Biochemist: An aspartate in a loop, just beyond a stretch of strand, marks the site on this target, a bacterial Ig-like domain-containing protein.

The target sequence is MNDFEGVSMSVVEESISKTGVTVVIENDSEKEMEYGESYALEKKINGRWYKVPIILKGNHGFEAIAYTVPPSSAVEWKTSWNGLYGTLKNGEYRIVKDVMDFREAGDYDKYNLAAEFEINE

The starting nanobody is QVQLQESGGGLVQAGGSLRLSCAASGRTSSIFRVGWFRQAPGTEREFVAAIGWRRGNTYYADSVKGRFTISIDKAKNTVYLQMNSLKPEDTAVYYCAAELIIVDGEESDYWGQGTQVTVSS

Backbone model:
């Protein structure tokens, strides 16, 4: 989790809602990083992280779209989870997202980023 | 839409110190990084120092390392450049610049008006 030096993710505090957030992915490395639409939510309960249950029935997945974070830059990424997870209750959460150092087919590394936030409305 | 206002320039003797301020206003949550640049007459603008808005990571040009310190007061949305052991070759107009978080692939930056620093021998 948060396992690539110079690449981090944080939540835009004013964007926090029970149905979505905006995150900033900062890339302070010399490498171009890739990311897509996939993410997961976890809730902190008694000091431990648990997956937030998915409420969507049937097949579910994310669009196969790739975005980039240029070297020495930051990007904003916004998501609304009300269709996938519903309206969240108050609590401590984190959003988990993969980024990739893609060089060529069969030669890439995947890293996990996490950003914590609190819902207390 | 970010506005930057520099202050703190002036005339100082060699070996002296000055502190420049760069006050940011407007959509400051969009800022990724703030930097100082300088330009003397007849020369190209050159990088001096920069600081990450969220992470506080710092960068310095070789010509100022050990003499200049960049810092941020997030509560005041203000970036400072502490300039010590000033030399006549530090004489220049100093500009503050903000690089923004990339939104929808659009890169943006904003510049202040500049503040004159004159170092006499």
């Amino acid at each position: 989790m948060n396992d690539f030096e110079g690449v981090s993710m944080s939540v835009v505090e004013e964007s926090i809602s029970k149905t979505g957030v905006t995150v900033v992915i900062e890339n302070d490395s010399e490498k171009e990083m890739e990311y897509g639409e996939s993410y997961a939510l976890e809730k902190k309960i008694n000091g431990r992280w648990y997956k937030v249950p998915i409420i969507l029935k049937g097949n579910h997945g994310f669009e196969a779209i790739a975005y980039t974070v240029p070297p020495s830059s930051a990007v904003e990424w916004k998501t609304s989870w009300n269709g996938l997870y519903g309206t969240l209750k108050n609590g401590e959460y984190r959003i988990v997202k993969d980024v990739m150092d893609f060089r060529e087919a069969g030669d890439y590394d995947k890293y996990n980023l996490a950003a914590e936030f609190e819902i207390n409305e | 839409q970010v506005q930057l206002q520099e202050s703190g320039g002036g005339l100082v003797q060699a070996g002296g110190s000055l502190r420049l301020s760069c006050a940011a206003s407007g959509r400051t949550s969009s800022i990724f990084r703030v930097g100082w640049f300088r330009q003397a007459p007849g020369t190209e603008r050159e990088f001096v120092a920069a600081i990450g808005w969220r992470r506080g990571n710092t960068y310095y040009a070789d010509s100022v390392k050990g003499r200049f310190t960049i810092s941020i007061d997030k509560a005041k949305n203000t970036v400072y450049l502490q300039m010590n052991s000033l030399k006549p070759e530090d004489t220049a107009v100093y500009y503050c610049a903000a690089e923004l978080i990339i939104v929808d692939g659009e890169e943006s930056d904003y510049w202040g008006q500049g503040t004159q620093v004159t170092v006499s021998s």

Numbering runs sequentially along each chain, with no antibody scheme. How do the two meet?

Structural biologist: All structures and outcomes here are computed predictions, not measurements. In the binder's CDR1, F32 lies against target E26, S72, S73 and A74, while R33 hydrogen-bonds to the backbone of target S72. In CDR2, R54, R55 and N57 face target E26 and that aspartate, D28. In CDR3, I101 through V103 run beside the target strand carrying A74, V75 and E76.

Biochemist: What does R55S do in CDR2?

Structural biologist: It performs about the same in silico, so the starting design stays the baseline. Arginine rests on target E26 and forms a salt bridge with D28, whereas serine only grazes them. Binder Y59 gains a hydrogen bond to target D28, which may offset the loss.

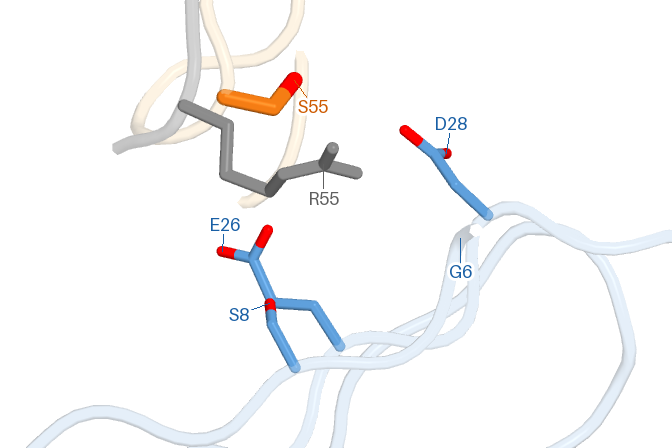
R55S near target E26 and D28, with the old side chain in gray, the new one in orange and target residues in blue. Dashes in these pictures mark polar contacts in a single prediction; some don't hold up in repeat predictions, and the text doesn't count them.

Biochemist: And its neighbor, with R54Y?

Structural biologist: That variant underperforms by a wide margin in silico. R54 lies against target E26, and with tyrosine the binder has no reliable predicted placement. A flexible cation plausibly suits that acidic neighbor better than a rigid, neutral ring.

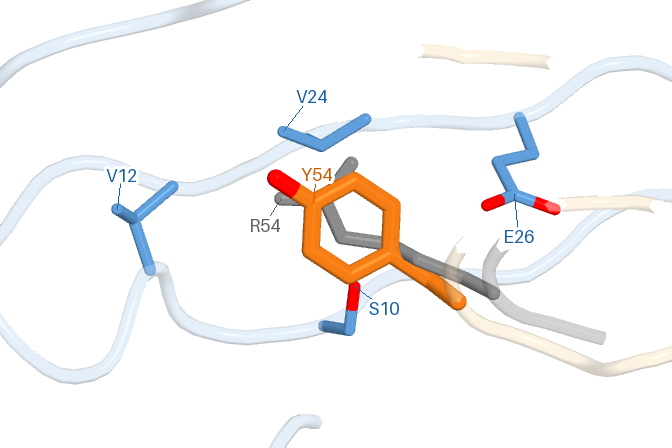
R54Y with target S10, V12, V24 and E26.

Biochemist: How about F32T in CDR1?

Structural biologist: It heavily underperforms the baseline in silico. The phenylalanine ring spans target E26 and S72 through A74, while the threonine variant finds no convincing docking. A short, branched side chain probably cannot cover that surface.

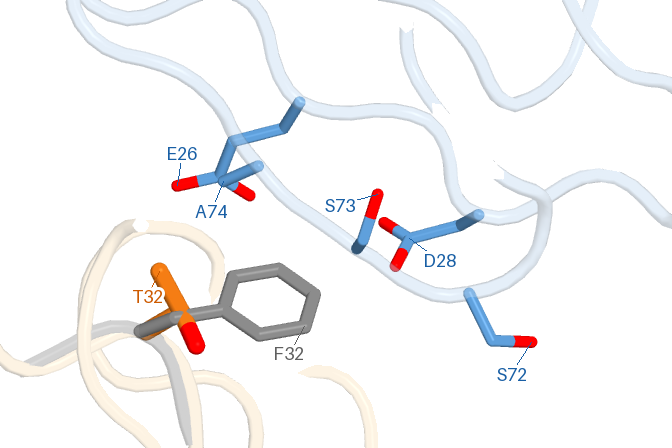
F32T, laid onto the earlier design's pose, with target E26, D28, S72, S73 and A74.

Biochemist: What happens with R33Y?

Structural biologist: In silico it underperforms. Arginine donates a hydrogen bond to the backbone of target S72, and after the mutation the binding geometry is uncertain. Tyrosine may lack the flexibility or charge to stand in for it.

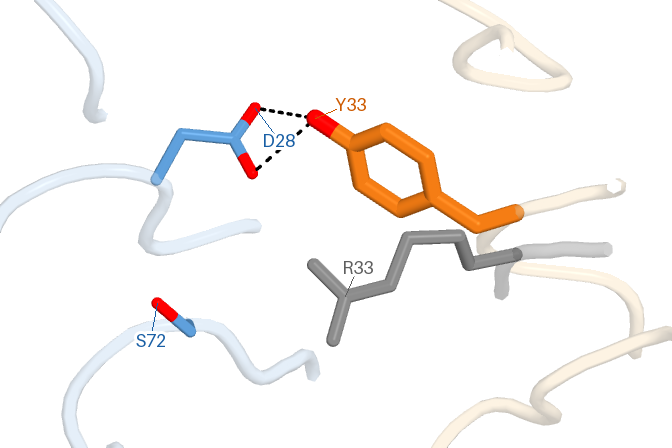
R33Y with target D28 and S72.

Biochemist: And F32N?

Structural biologist: This one underperforms severely in silico. The ring's contacts with target E26 and S72 through A74 give way to a complex too uncertain to interpret. Asparagine offers hydrogen bonds, but like threonine it lacks a broad aromatic face, which is the likely cost.

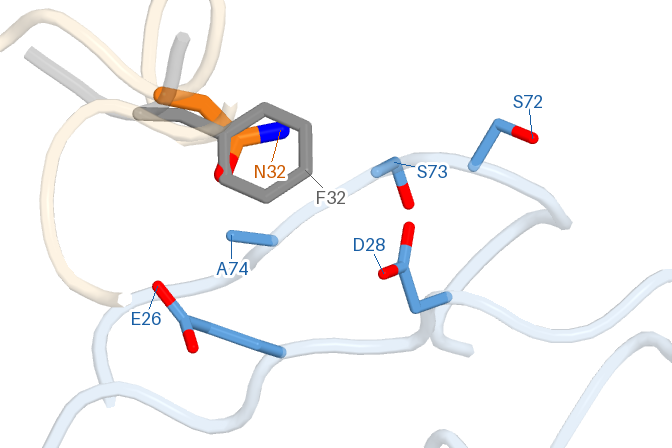
F32N with target E26, D28, S72, S73 and A74.

Biochemist: What about F32Y?

Structural biologist: It outperforms the starting design in silico and becomes the baseline. Tyrosine keeps the contacts with target E26, S72, S73 and A74, and adds hydrogen bonds to D28 and the backbone of S73. Together, the mutations here suggest that polarity helps when it sits at the tip of a ring that still covers the surface.

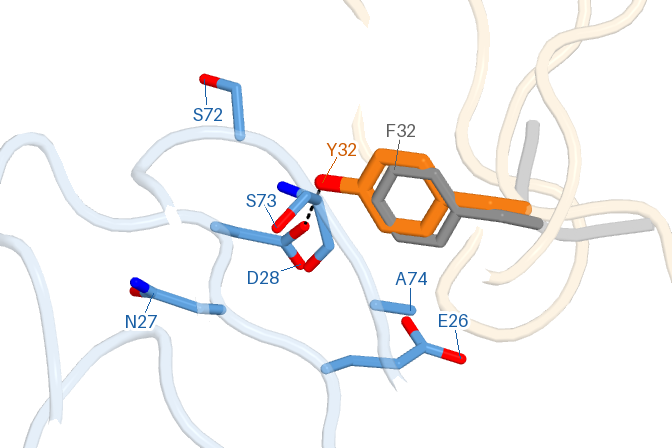
F32Y with target E26, N27, D28, S72, S73 and A74.

Biochemist: With Y32 in place, how does R33T fare?

Structural biologist: It underperforms the new baseline in silico. R33 only brushes target S72 in this model, and threonine makes no lasting contact, although binder R54 gains a salt bridge with target E26. Those contacts don't explain the decline well. Losing a positive charge near an acidic surface might contribute.

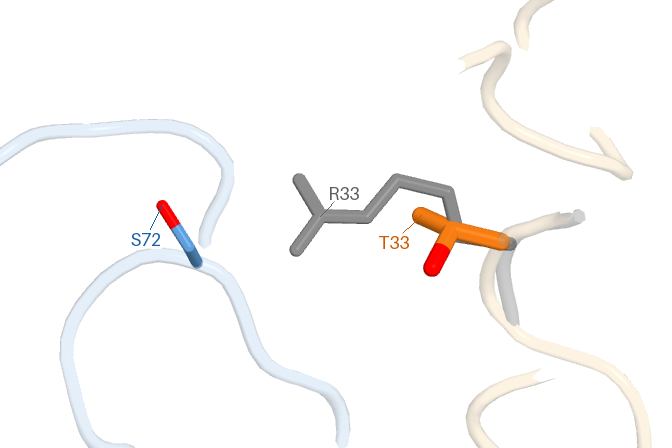
R33T with target S72.

Biochemist: And R33Y on this background?

Structural biologist: Here it underperforms greatly in silico. Arginine's light touch on target S72 is replaced by no dependable binding arrangement at all. Since both a small and a large neutral replacement do worse, I infer that R33 matters more than its sparse contacts suggest.

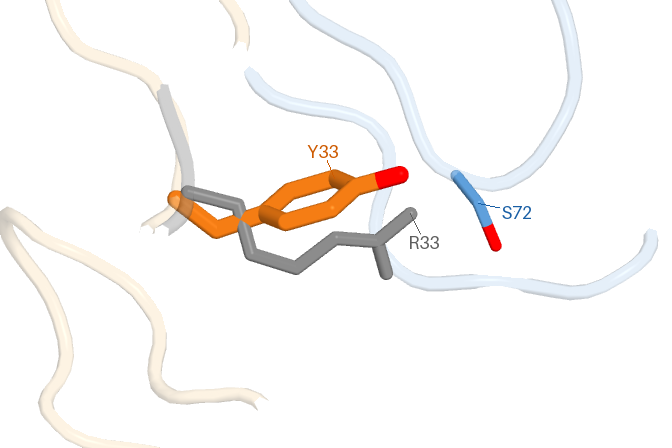
R33Y, laid onto the earlier design's pose, with target S72.

Biochemist: Moving to CDR3, what does I101A do?

Structural biologist: The variant outperforms in silico, so A101 joins Y32 in the baseline. Isoleucine touches target V24, A74, V75 and E76, while alanine keeps only A74 and V75. Elsewhere, binder S29 gains a hydrogen bond to target E14, binder S30 gains one to target E76, and binder R54 settles against target V24. Less bulk may let the other loops seat more closely, so a residue can lose contacts while the whole interface benefits.

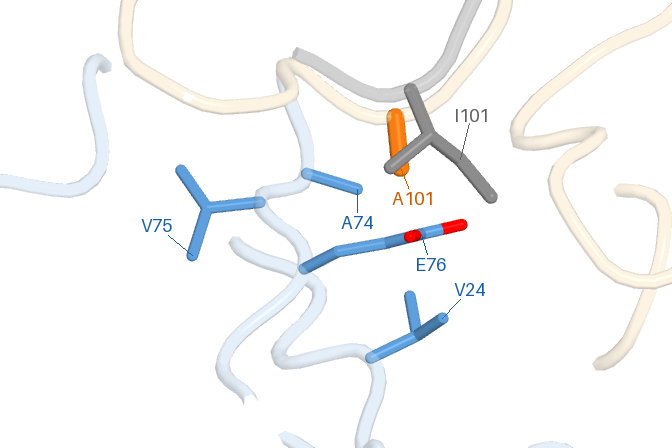
I101A with target V24, A74, V75 and E76.

Biochemist: What comes of R55Q?

Structural biologist: It underperforms sharply in silico. Arginine lies against target D28 and forms a salt bridge with it. With glutamine, the nanobody docks differently, and binder Q55 meets target I55 instead. The charge pair may help set the orientation on this background. Serine is tolerated in the starting design, where binder Y59 picks up target D28, so the need for arginine seems to depend on context.

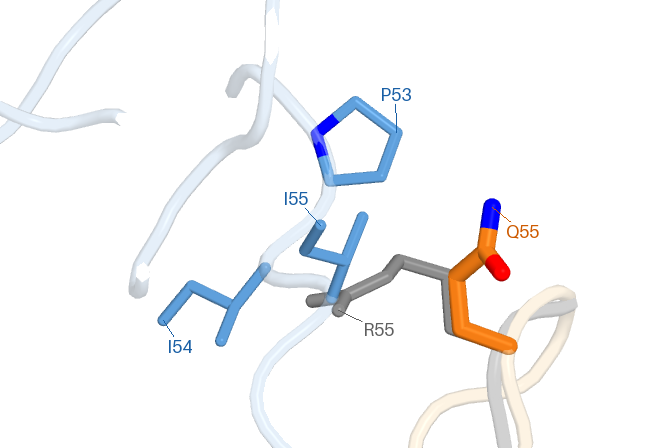
R55Q, with the old binder laid onto the new pose, beside target P53, I54 and I55.

Biochemist: And S30G, in CDR1?

Structural biologist: It outperforms the baseline in silico and is carried forward with Y32 and A101. Serine's hydrogen bond to target E76 disappears, and glycine hardly reaches that residue, so the contacts don't account for the gain. Glycine allows backbone angles that other residues disfavor, which could help the loop fit.

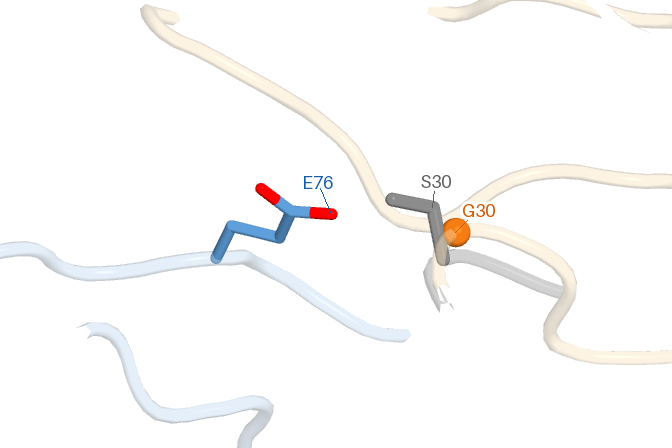
S30G with target E76.

Biochemist: How does R55Q behave once G30 is present?

Structural biologist: Again it underperforms by a long way in silico. The salt bridge to target D28 is lost, and the binder shifts to another placement with its Q55 against target I55. That supports the idea that a neutral amide cannot replace this arginine as an anchor.

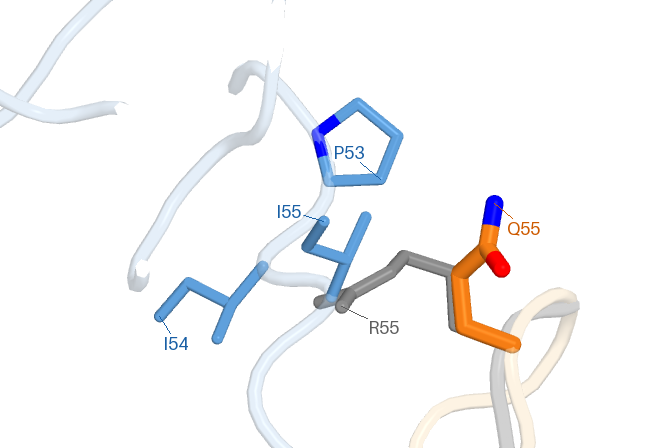
R55Q on the G30 background, with the old binder laid onto the new pose, beside target P53, I54 and I55.

Biochemist: What about G30K?

Structural biologist: In silico, it strongly underperforms. Where glycine just skims target E76, lysine lies against it and forms a salt bridge, but binder R27 loses its own bridge to that glutamate. Binder R54 also trades contact with target V24 for a hydrogen bond to target S10, while binder A101 picks up V24. The lysine may simply displace an existing partner while costing the loop its flexibility. A new salt bridge has to be weighed against what it disturbs.

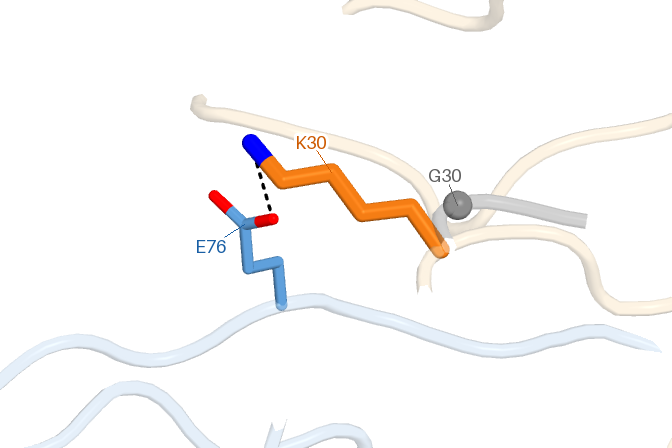
G30K with target E76.

Biochemist: How does I102Y do in CDR3?

Structural biologist: It underperforms the baseline in silico. Both residues form backbone-to-backbone hydrogen bonds with target A74 and E76, and both touch V75, but tyrosine loses isoleucine's contact with target P70. Since the backbone pairing survives, the likely difference is that a branched aliphatic side chain fits the proline and valine better.

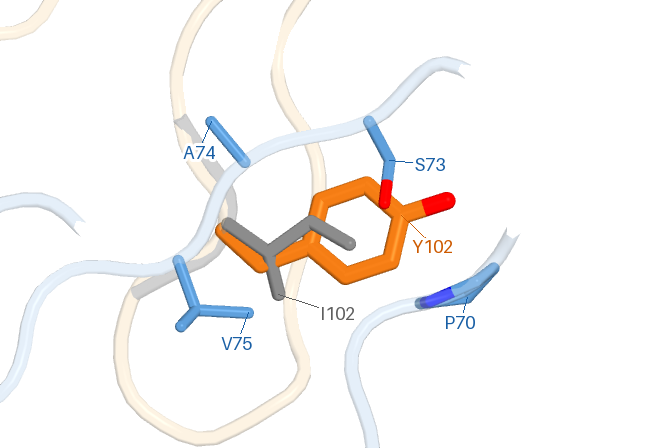
I102Y with target P70, S73, A74 and V75.

Biochemist: And E99K, in the same loop?

Structural biologist: It comes out roughly level in silico, and the baseline keeps E99. Glutamate scarcely meets target S72, whereas lysine hydrogen-bonds to its backbone and rests on target S73. Binder R33 also gains a salt bridge with target D28, and binder R54 a hydrogen bond to target S10. Why these additions bring no clear benefit isn't evident from the contacts.

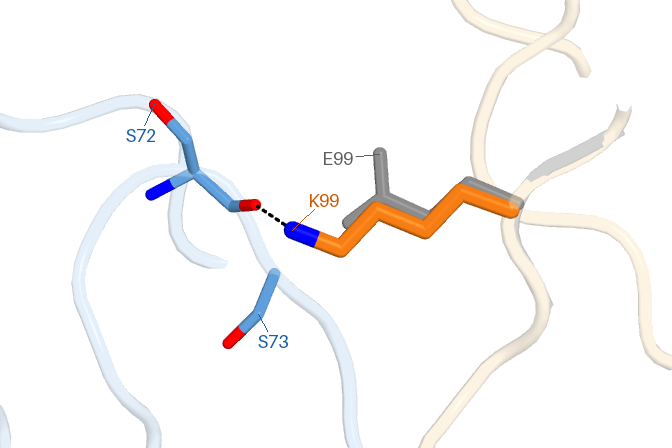
E99K with target S72 and S73.

Biochemist: Which design is best overall?

Structural biologist: The one carrying S30G, F32Y and I101A. It far outperforms the starting nanobody in silico, though confidence in its predicted interface is only moderate.

Its sequence is QVQLQESGGGLVQAGGSLRLSCAASGRTSGIYRVGWFRQAPGTEREFVAAIGWRRGNTYYADSVKGRFTISIDKAKNTVYLQMNSLKPEDTAVYYCAAELAIVDGEESDYWGQGTQVTVSS

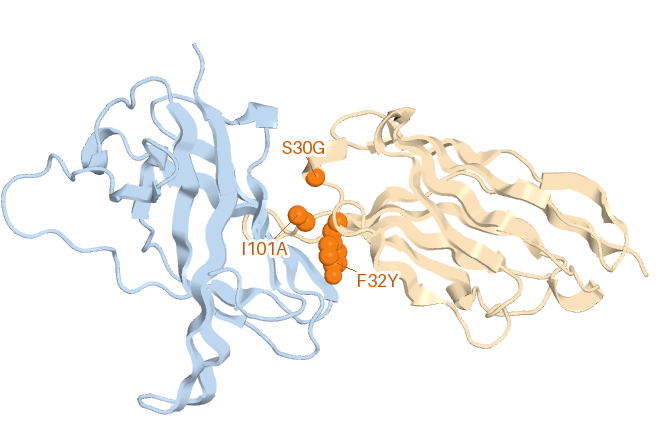
The whole final complex, with the target in pale blue, the binder in pale orange and the changes S30G, F32Y and I101A as orange spheres.

Biochemist: So what does this target want from a binder?

Structural biologist: The predictions favor positive charges and hydrogen-bond donors facing its acidic residues. Binder R55 and N57 engage target D28, binder R54 pairs with target E26, binder R27 with target E76, and binder S29 hydrogen-bonds to target E14. Binder R33 reaches the backbone of target S72. At binder position 32, they favor tyrosine, whose ring covers the surface while its hydroxyl can bond to target D28 and S73.

In CDR3, they favor backbone pairing with target A74 and E76, with a small side chain at binder position 101 and a branched aliphatic one at 102. At binder position 30, glycine does best of the residues tried.

They disfavor small polar residues at binder position 32, tyrosine at 33, 54 or 102, threonine at 33, glutamine at 55 and lysine at 30. Extra contacts alone are a poor guide, because predicted binding here can improve when a side chain shrinks and worsen when one gains a salt bridge.